Q: What is the target?

A: It is bacterial serine acetyltransferase, which catalyzes the first step from serine to cysteine. The binder is an 81-residue minibinder.

Q: These are the starting sequences.

Target: MFENIKADIARLGDGKASWRALARGLLSQGFQAILVYRFFHWLHTLNIPAQPVRFLVERTIEITTGISIPAKCDIGKGLRIHHFGGVILHPTTRLGDNCTLYHHVTIGDRGGHGGAASIGNNVMIGAGAKIIGEITIGDGCKIGANAVVNCDMPPDSTATSPPIILKRRQE

Binder: REKVIEYIKYLIEKEKNSDDPSQDVIDGLDMILIDVENYPYTKEQLDILINEYFFGEGGDPYNEDELEMYQDLKDEILENL

Folding the sequences together gives this model.
């Protein structure tokens, strides 16, 4: 827990876990959600019962930040969430070290079938991206704005979605 | 379009070599770059894309200097399209 949080703080302070980075982070909705996740994940790994307190705290952070990171997720150190709102991770999500998420990212299953993605280290997930299904995303991948990813990505791959295609309707 | 791609790459290198580099700025520029490299964006579409990464839907609280910095970066990128 503490080592992971130290790395999370370092992502806010240009690689250094300083007091200034911590103070800035405590005002950030993304870091607030990460801290709540880290605490209840740690209780989960120790088999310490946390209900009903966990439900109340998780619900409060989801309402105030728009970020849902269930305690059962397995997330490596140094997670950075830019901005806030619309971030929804499925409980079976696996994320490696030093991943970056923007706002409005969904990591989910296929309608209750199987689990969510296993995502490697140093992956950048752009605003509005949807990662759906029990897929593997290799280290160093970059996922562009509003891309829908539903298949495996080899390491160091890029997935993007085109911007709007404007076509005039015939009169 | 090639002009804006090269300018974004220049901005990334400039930030990496600055006295106090911001990983947040580099991250945002990187994300803008991967989309612009793969598809032609209009000026309006690029404006929206830049707003998503630099400002979000309210974003982190920026001080006056940070707001001006991000706005200047956005204006410079749009001028090179």
């Amino acid at each position: 827990m503490f080592e992971n949080i130290k790395a999370d703080i370092a992502r806010l302070g240009d690689g250094k876990a300083s007091w200034r980075a911590l103070a800035r982070g405590l005002l950030s909705q993304g870091f607030q959600a990460i801290l709540v996740y880290r605490f209840f994940h740690w209780l989960h790994t120790l088999n310490i019962p946390a209900q009903p307190v966990r439900f109340l705290v998780e619900r409060t952070i989801e309402i105030t930040t728009g970020i849902s990171i269930p305690a059962k997720c397995d997330i490596g150190k140094g997670l950075r969430i830019h901005h806030f709102g619309g971030v929804i991770l499925h409980p079976t999500t696996r994320l490696g070290d030093n991943c970056t998420l923007y706002h409005h990212v969904t990591i989910g299953d296929r309608g209750g079938h199987g689990g969510a993605a296993s995502i490697g280290n140093n992956v950048m997930i752009g605003a509005g991206a949807k990662i759906i299904g029990e897929i593997t995303i290799g280290d160093g991948c970059k996922i562009g704005a509003n891309a829908v990813v539903n298949c495996d990505m080899p390491p160091d791959s890029t997935a993007t979605s085109p911007p709007i295609i404007l076509k005039r309707r015939q009169e | 379009r090639e002009k804006v791609i090269e300018y974004i790459k220049y901005l990334i290198e400039k930030e990496k070599n600055s006295d106090d580099p911001s990983q947040d700025v580099i991250d945002g520029l990187d994300m803008i770059l991967i989309d612009v490299e793969n598809y032609p964006y209009t000026k309006e579409q690029l404006d929206i894309l830049i707003n998503e990464y630099f400002f979000g839907e309210g974003g982190d609280p920026y001080n006056e200097d940070e707001l001006e910095m991000y706005q200047d970066l956005k204006d410079e990128i749009l001028e090179n399209l």

Where do they meet?

A: The site spans target strands bearing R80, H82, Y102 and M124, and loops including H83, H103, H104, K142 to A145 and T160 to P163. The binder uses its second and third helices and nearby loops. Every structure and binding effect here is a computer prediction, not a measurement.

Q: What does the binder mutation D60->E do?

A: Predicted binding is about unchanged. This loop residue keeps its salt bridge to target R80 and adds one to target R24, while binder E57 loses touch with target H104. The starting design remains the reference, the best so far.

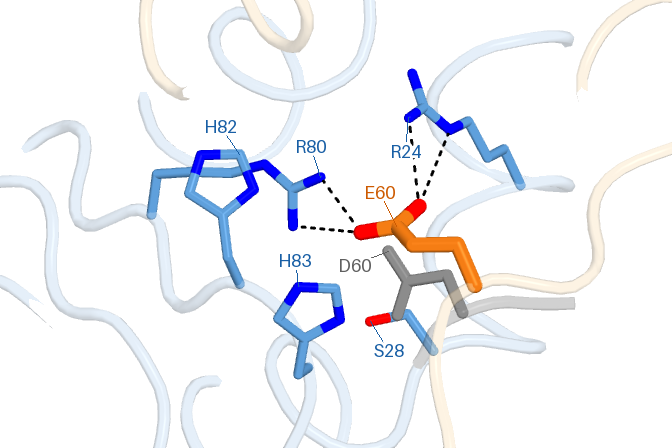
D60->E near target R24, R80 and H83, with the old side chain gray, the new one orange and target residues blue. Each close-up shows one of several predicted models, with close polar atoms joined by dashes; some don't hold up in repeat predictions, and the text doesn't count them.

Q: And F54->H, in helix 3?

A: Predicted affinity falls sharply, and no reliable bound arrangement emerges. F54 only grazes target H83, so its hydrophobic ring may matter more for supporting the binder's own fold.

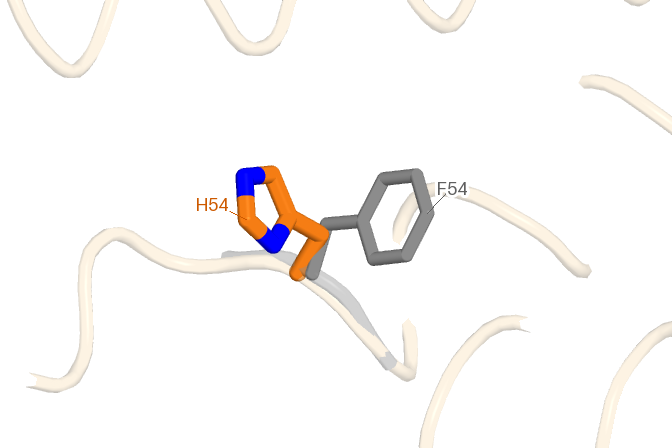
F54->H, with no target residue near enough to be drawn.

Q: What about its neighbor, Y53->K?

A: This is predicted to destabilize the complex severely, leaving the binder's placement uncertain. Y53 nestles against target Y102, G126, A127 and A145 and hydrogen-bonds to the backbone of the last two. A flexible, charged lysine probably cannot replace that ring.

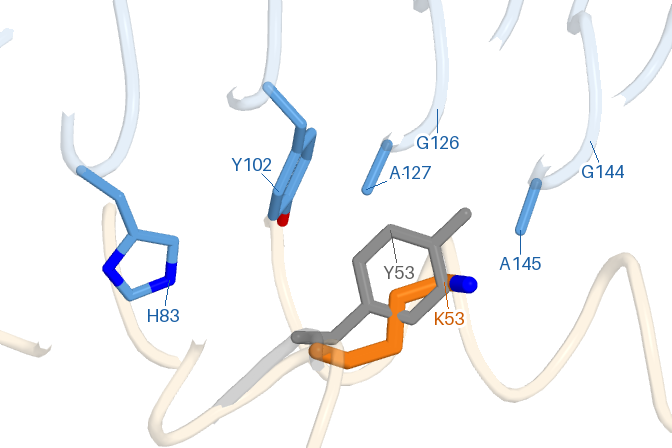
Y53->K among target H83, Y102, G126, A127 and A145.

Q: How does E57->D fare, in the loop after helix 3?

A: Predicted binding is stronger. Glutamate merely rests against target H104, whereas the shorter aspartate hydrogen-bonds to it, though that bond need not be the cause of the gain. This design becomes the reference.

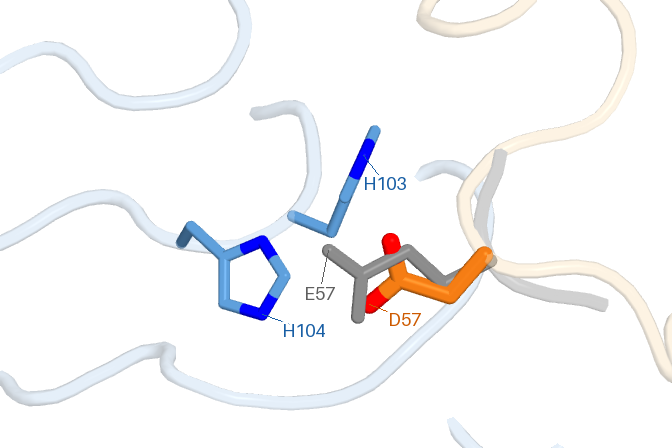
E57->D beside target H103 and H104.

Q: What happens with D24->E, in helix 2?

A: It scores below the reference. Contacts with target R80 and H82 survive, but a salt bridge to target R24 goes, as do the links from binder D57 and D60 to target H104 and H83. The charge is the same, so the extra length is the likely problem.

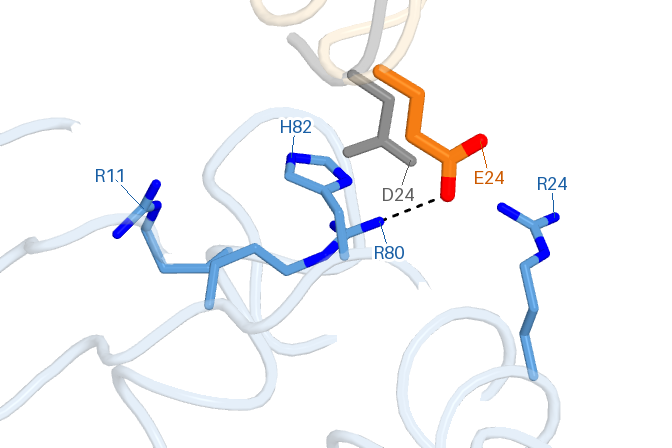
D24->E with target R11, R24, R80 and H82.

Q: And Y53->F?

A: Predicted affinity falls. The ring keeps its packing, and the main chain still bonds to target H83, but the hydrogen bonds to the backbone of target A127 and A145 vanish. The hydroxyl appears to anchor the ring.

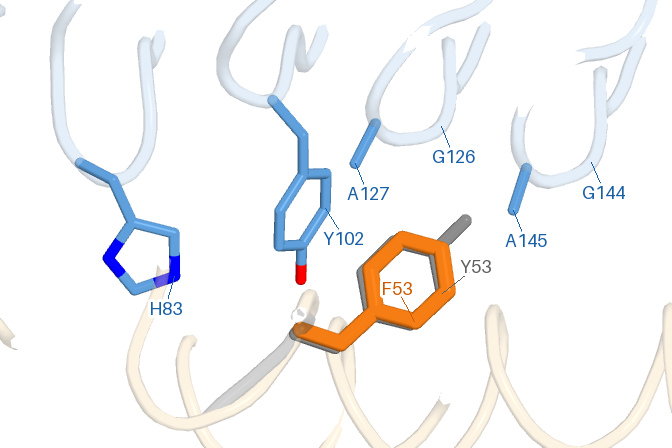
Y53->F among target H83, Y102, G126, A127 and A145.

Q: What does D35->A do, in helix 2?

A: It is predicted to diminish binding. Aspartate lies against target G144 and hydrogen-bonds to the backbone of target A145, and alanine does neither. Binder I34, Y39 and Y53 also shed contacts, suggesting that this bond helps seat the surrounding interface.

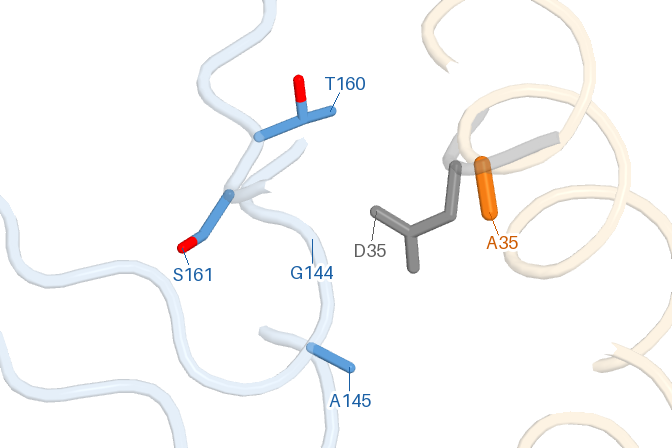
D35->A near target G144, A145, T160 and S161.

Q: How about Y39->F, in the loop after helix 2?

A: Predicted binding is weaker. Both rings cover target T160 through P163, so the local contacts do not explain it. Farther away, binder D57 trades its hydrogen bond to target H104 for contact with target F84, perhaps reflecting a shift of the binder.

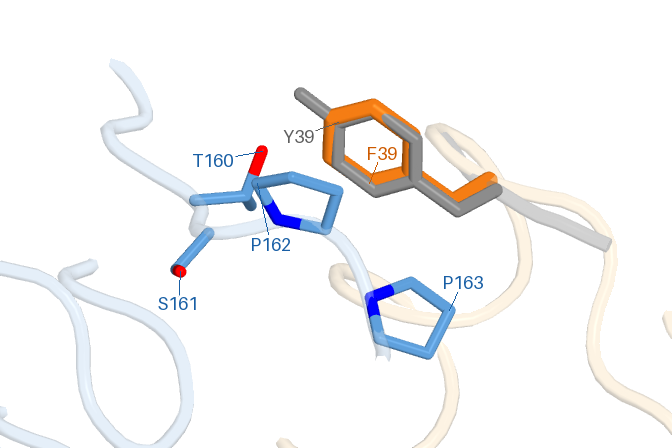
Y39->F along target T160, S161, P162 and P163.

Q: And N38->L, just before it?

A: It scores level with the reference, which stays. Either side chain leans on target T160, and making this contact more hydrophobic brings no evident benefit.

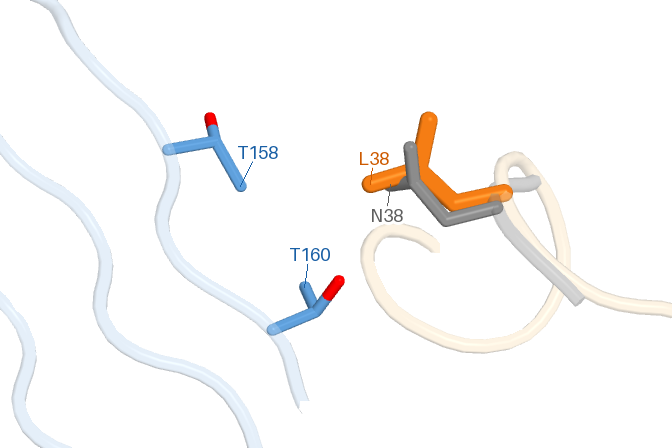
N38->L near target T158 and T160.

Q: What comes of Y41->L, in the loop?

A: Predicted affinity holds steady. Leucine gives up the tyrosine's contact with target P163, and binder I34 and D35 lose some packing. These contacts seem dispensable, so the reference stands.

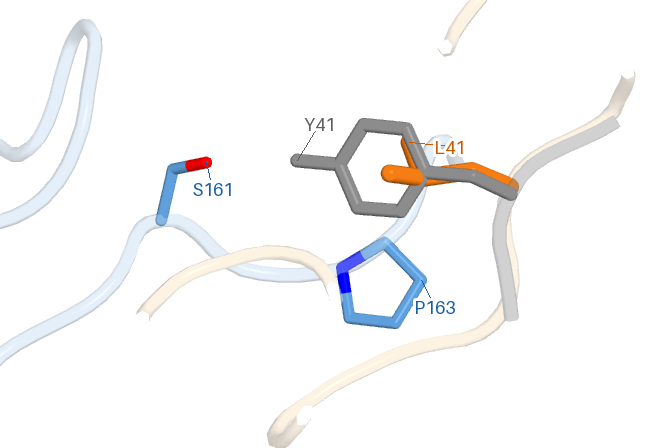
Y41->L near target S161 and P163.

Q: What about G28->H, in helix 2?

A: It is predicted to stabilize the complex. Glycine offers only a backbone hydrogen bond to target Y102. Histidine keeps that, adds a side-chain hydrogen bond to Y102, and fits against both it and target H82. A polar ring plausibly fills unused space beside these two aromatics. The mutation joins E57->D in the reference.

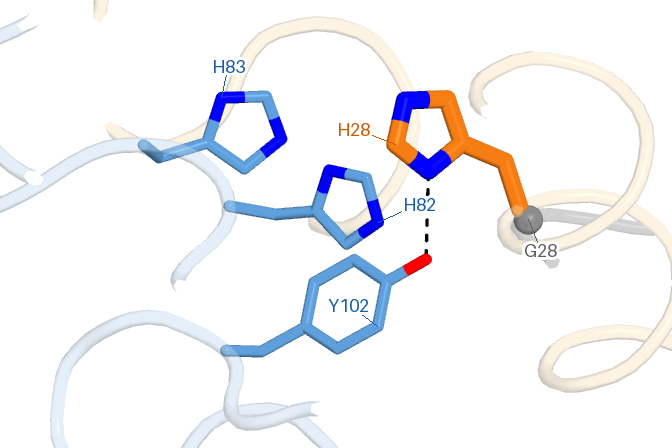
G28->H beside target H82, H83 and Y102.

Q: And R1->M, at the N-terminus?

A: Predicted binding is much stronger, and the mutation is carried forward. Neither residue makes lasting contact with the target. Elsewhere, binder P61 now meets target L27 and binder N38 leaves target T160, but these changes hardly explain so large a gain.

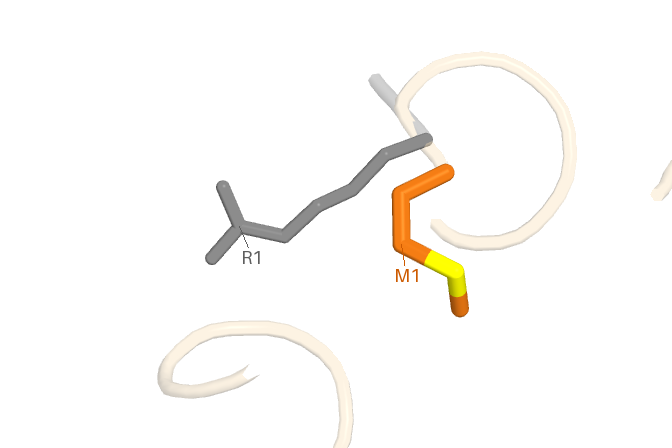
R1->M, with no target residue close enough to be shown.

Q: How does D35->N compare?

A: Predicted binding barely moves, and the reference is retained. Asparagine loses the packing against target G144 but preserves the hydrogen bond to target A145. Taken with the alanine round, this suggests that the bond matters more than the charge.

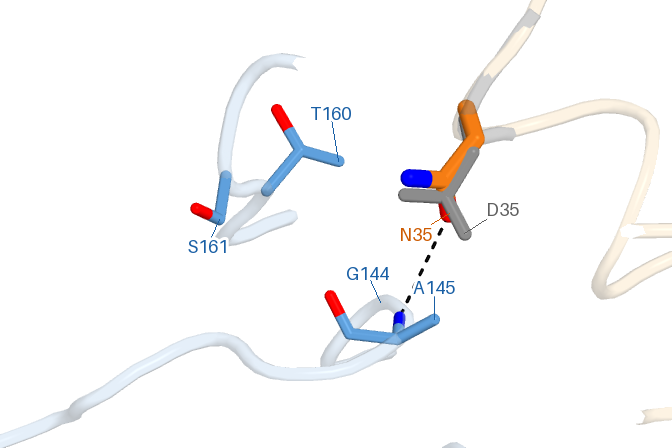
D35->N near target G144, A145, T160 and S161.

Q: What does F54->Q do?

A: It scores far below the reference. Glutamine also just brushes target H83, but binder Y53, D57 and D60 lose hydrogen bonds to target A145, H104 and H83, respectively. Both polar replacements fare badly, consistent with F54 holding this part of the binder in shape.

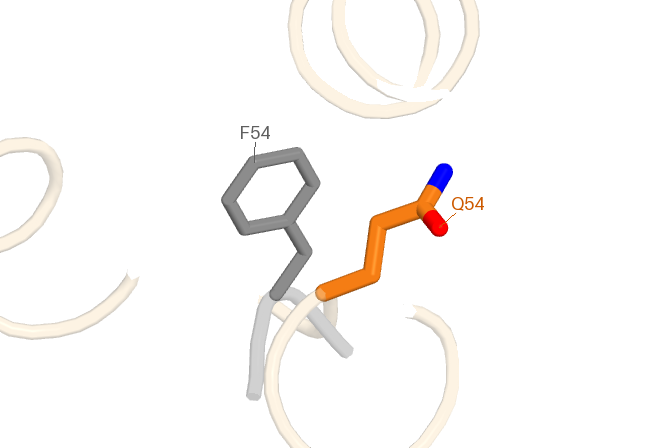
F54->Q, with no target residue within drawing range.

Q: And D30->N, in helix 2?

A: The predicted effect is neutral, so nothing is adopted. Aspartate makes only glancing contact with target K142, and asparagine has no persistent partner. The charge seems to contribute little.

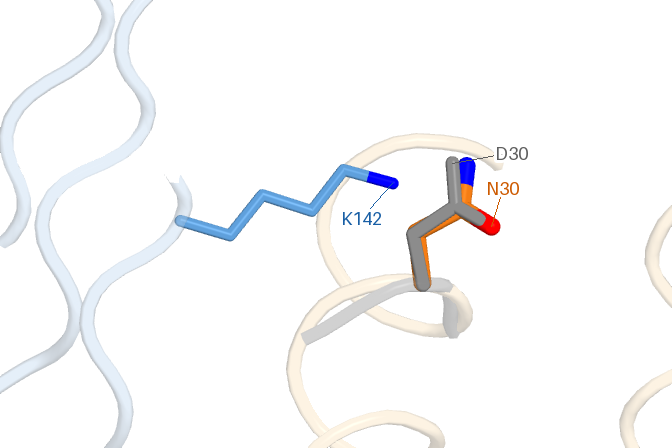
D30->N near target K142.

Q: What happens with D57->K?

A: Predicted affinity is much the same, and the reference keeps D57. Lysine lies against target H104 without the hydrogen bond. Neither that bond nor a negative charge appears essential in this design, which leaves aspartate's advantage over glutamate unexplained.

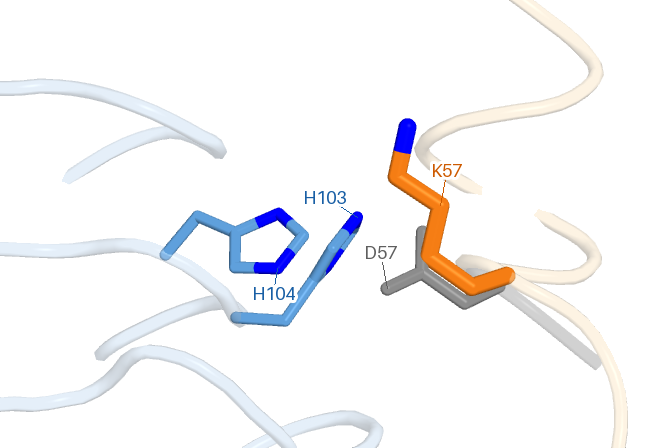
D57->K beside target H103 and H104.

Q: How about M31->Q, in helix 2?

A: It is predicted to destabilize the complex. Glutamine still touches target Y102 and M124 and adds a hydrogen bond to the backbone of target I143, while binder E66 gains a salt bridge to target R24. However, binder I34 and Y39 lose packing. This largely nonpolar patch probably suits methionine better than an amide.

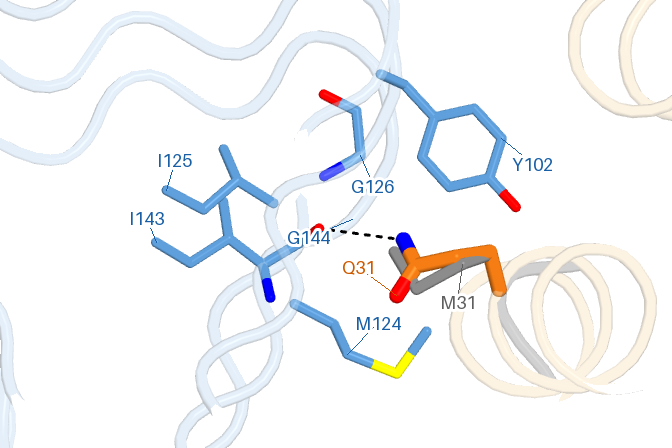
M31->Q among target Y102, M124, I143 and G144.

Q: And D24->S?

A: It scores on a par with the reference, which stays. Serine replaces the salt bridge to target R80 with a hydrogen bond and no longer touches target H82. Given the glutamate result, being short and polar may count for more here than being charged.

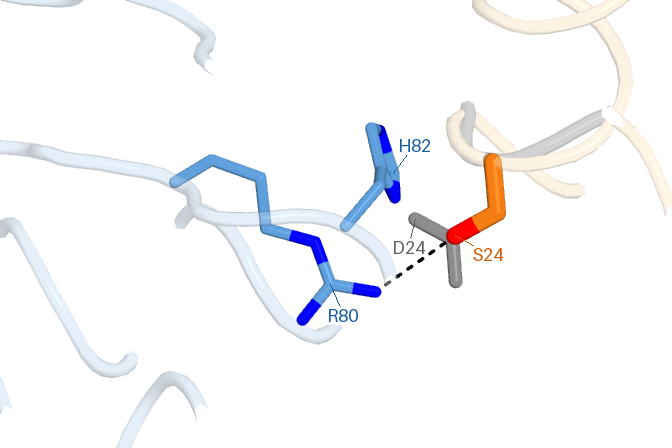
D24->S near target R80 and H82.

Q: Which design is best overall?

A: The one carrying R1->M/G28->H/E57->D. It scores far above the start, and its interface is predicted with confidence.

Final binder: MEKVIEYIKYLIEKEKNSDDPSQDVIDHLDMILIDVENYPYTKEQLDILINEYFFGDGGDPYNEDELEMYQDLKDEILENL

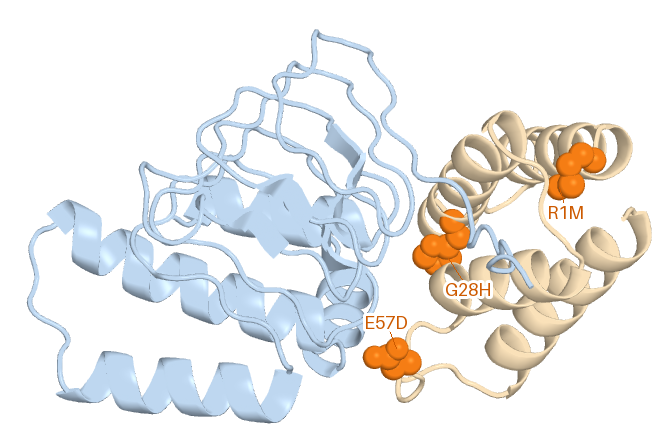
The whole final complex, with the target pale blue, the binder pale orange and the mutated side chains as orange spheres.

Q: What does this target want from a binder?

A: The predictions favor a tyrosine at binder position 53, its ring against target Y102 and its hydroxyl reaching the backbone of target A127 and A145, with a hydrophobic F54 next door. On helix 2, they favor a short polar residue at 24 facing target R80, histidine at 28 beside target H82 and Y102, methionine at 31 against target M124, and aspartate or asparagine at 35 bonding to target A145. Tyrosine is preferred at 39, along the target's proline loop. Aspartate or lysine suits 57, and methionine is favored at 1 for unclear reasons.

Binder positions 30, 38, 41 and 60 tolerate the mutations tried. The predictions argue against polar replacements at 31 or 54, lysine at 53, removing either tyrosine hydroxyl at 39 or 53, lengthening the acid at 24, and stripping the hydrogen-bonding group from 35.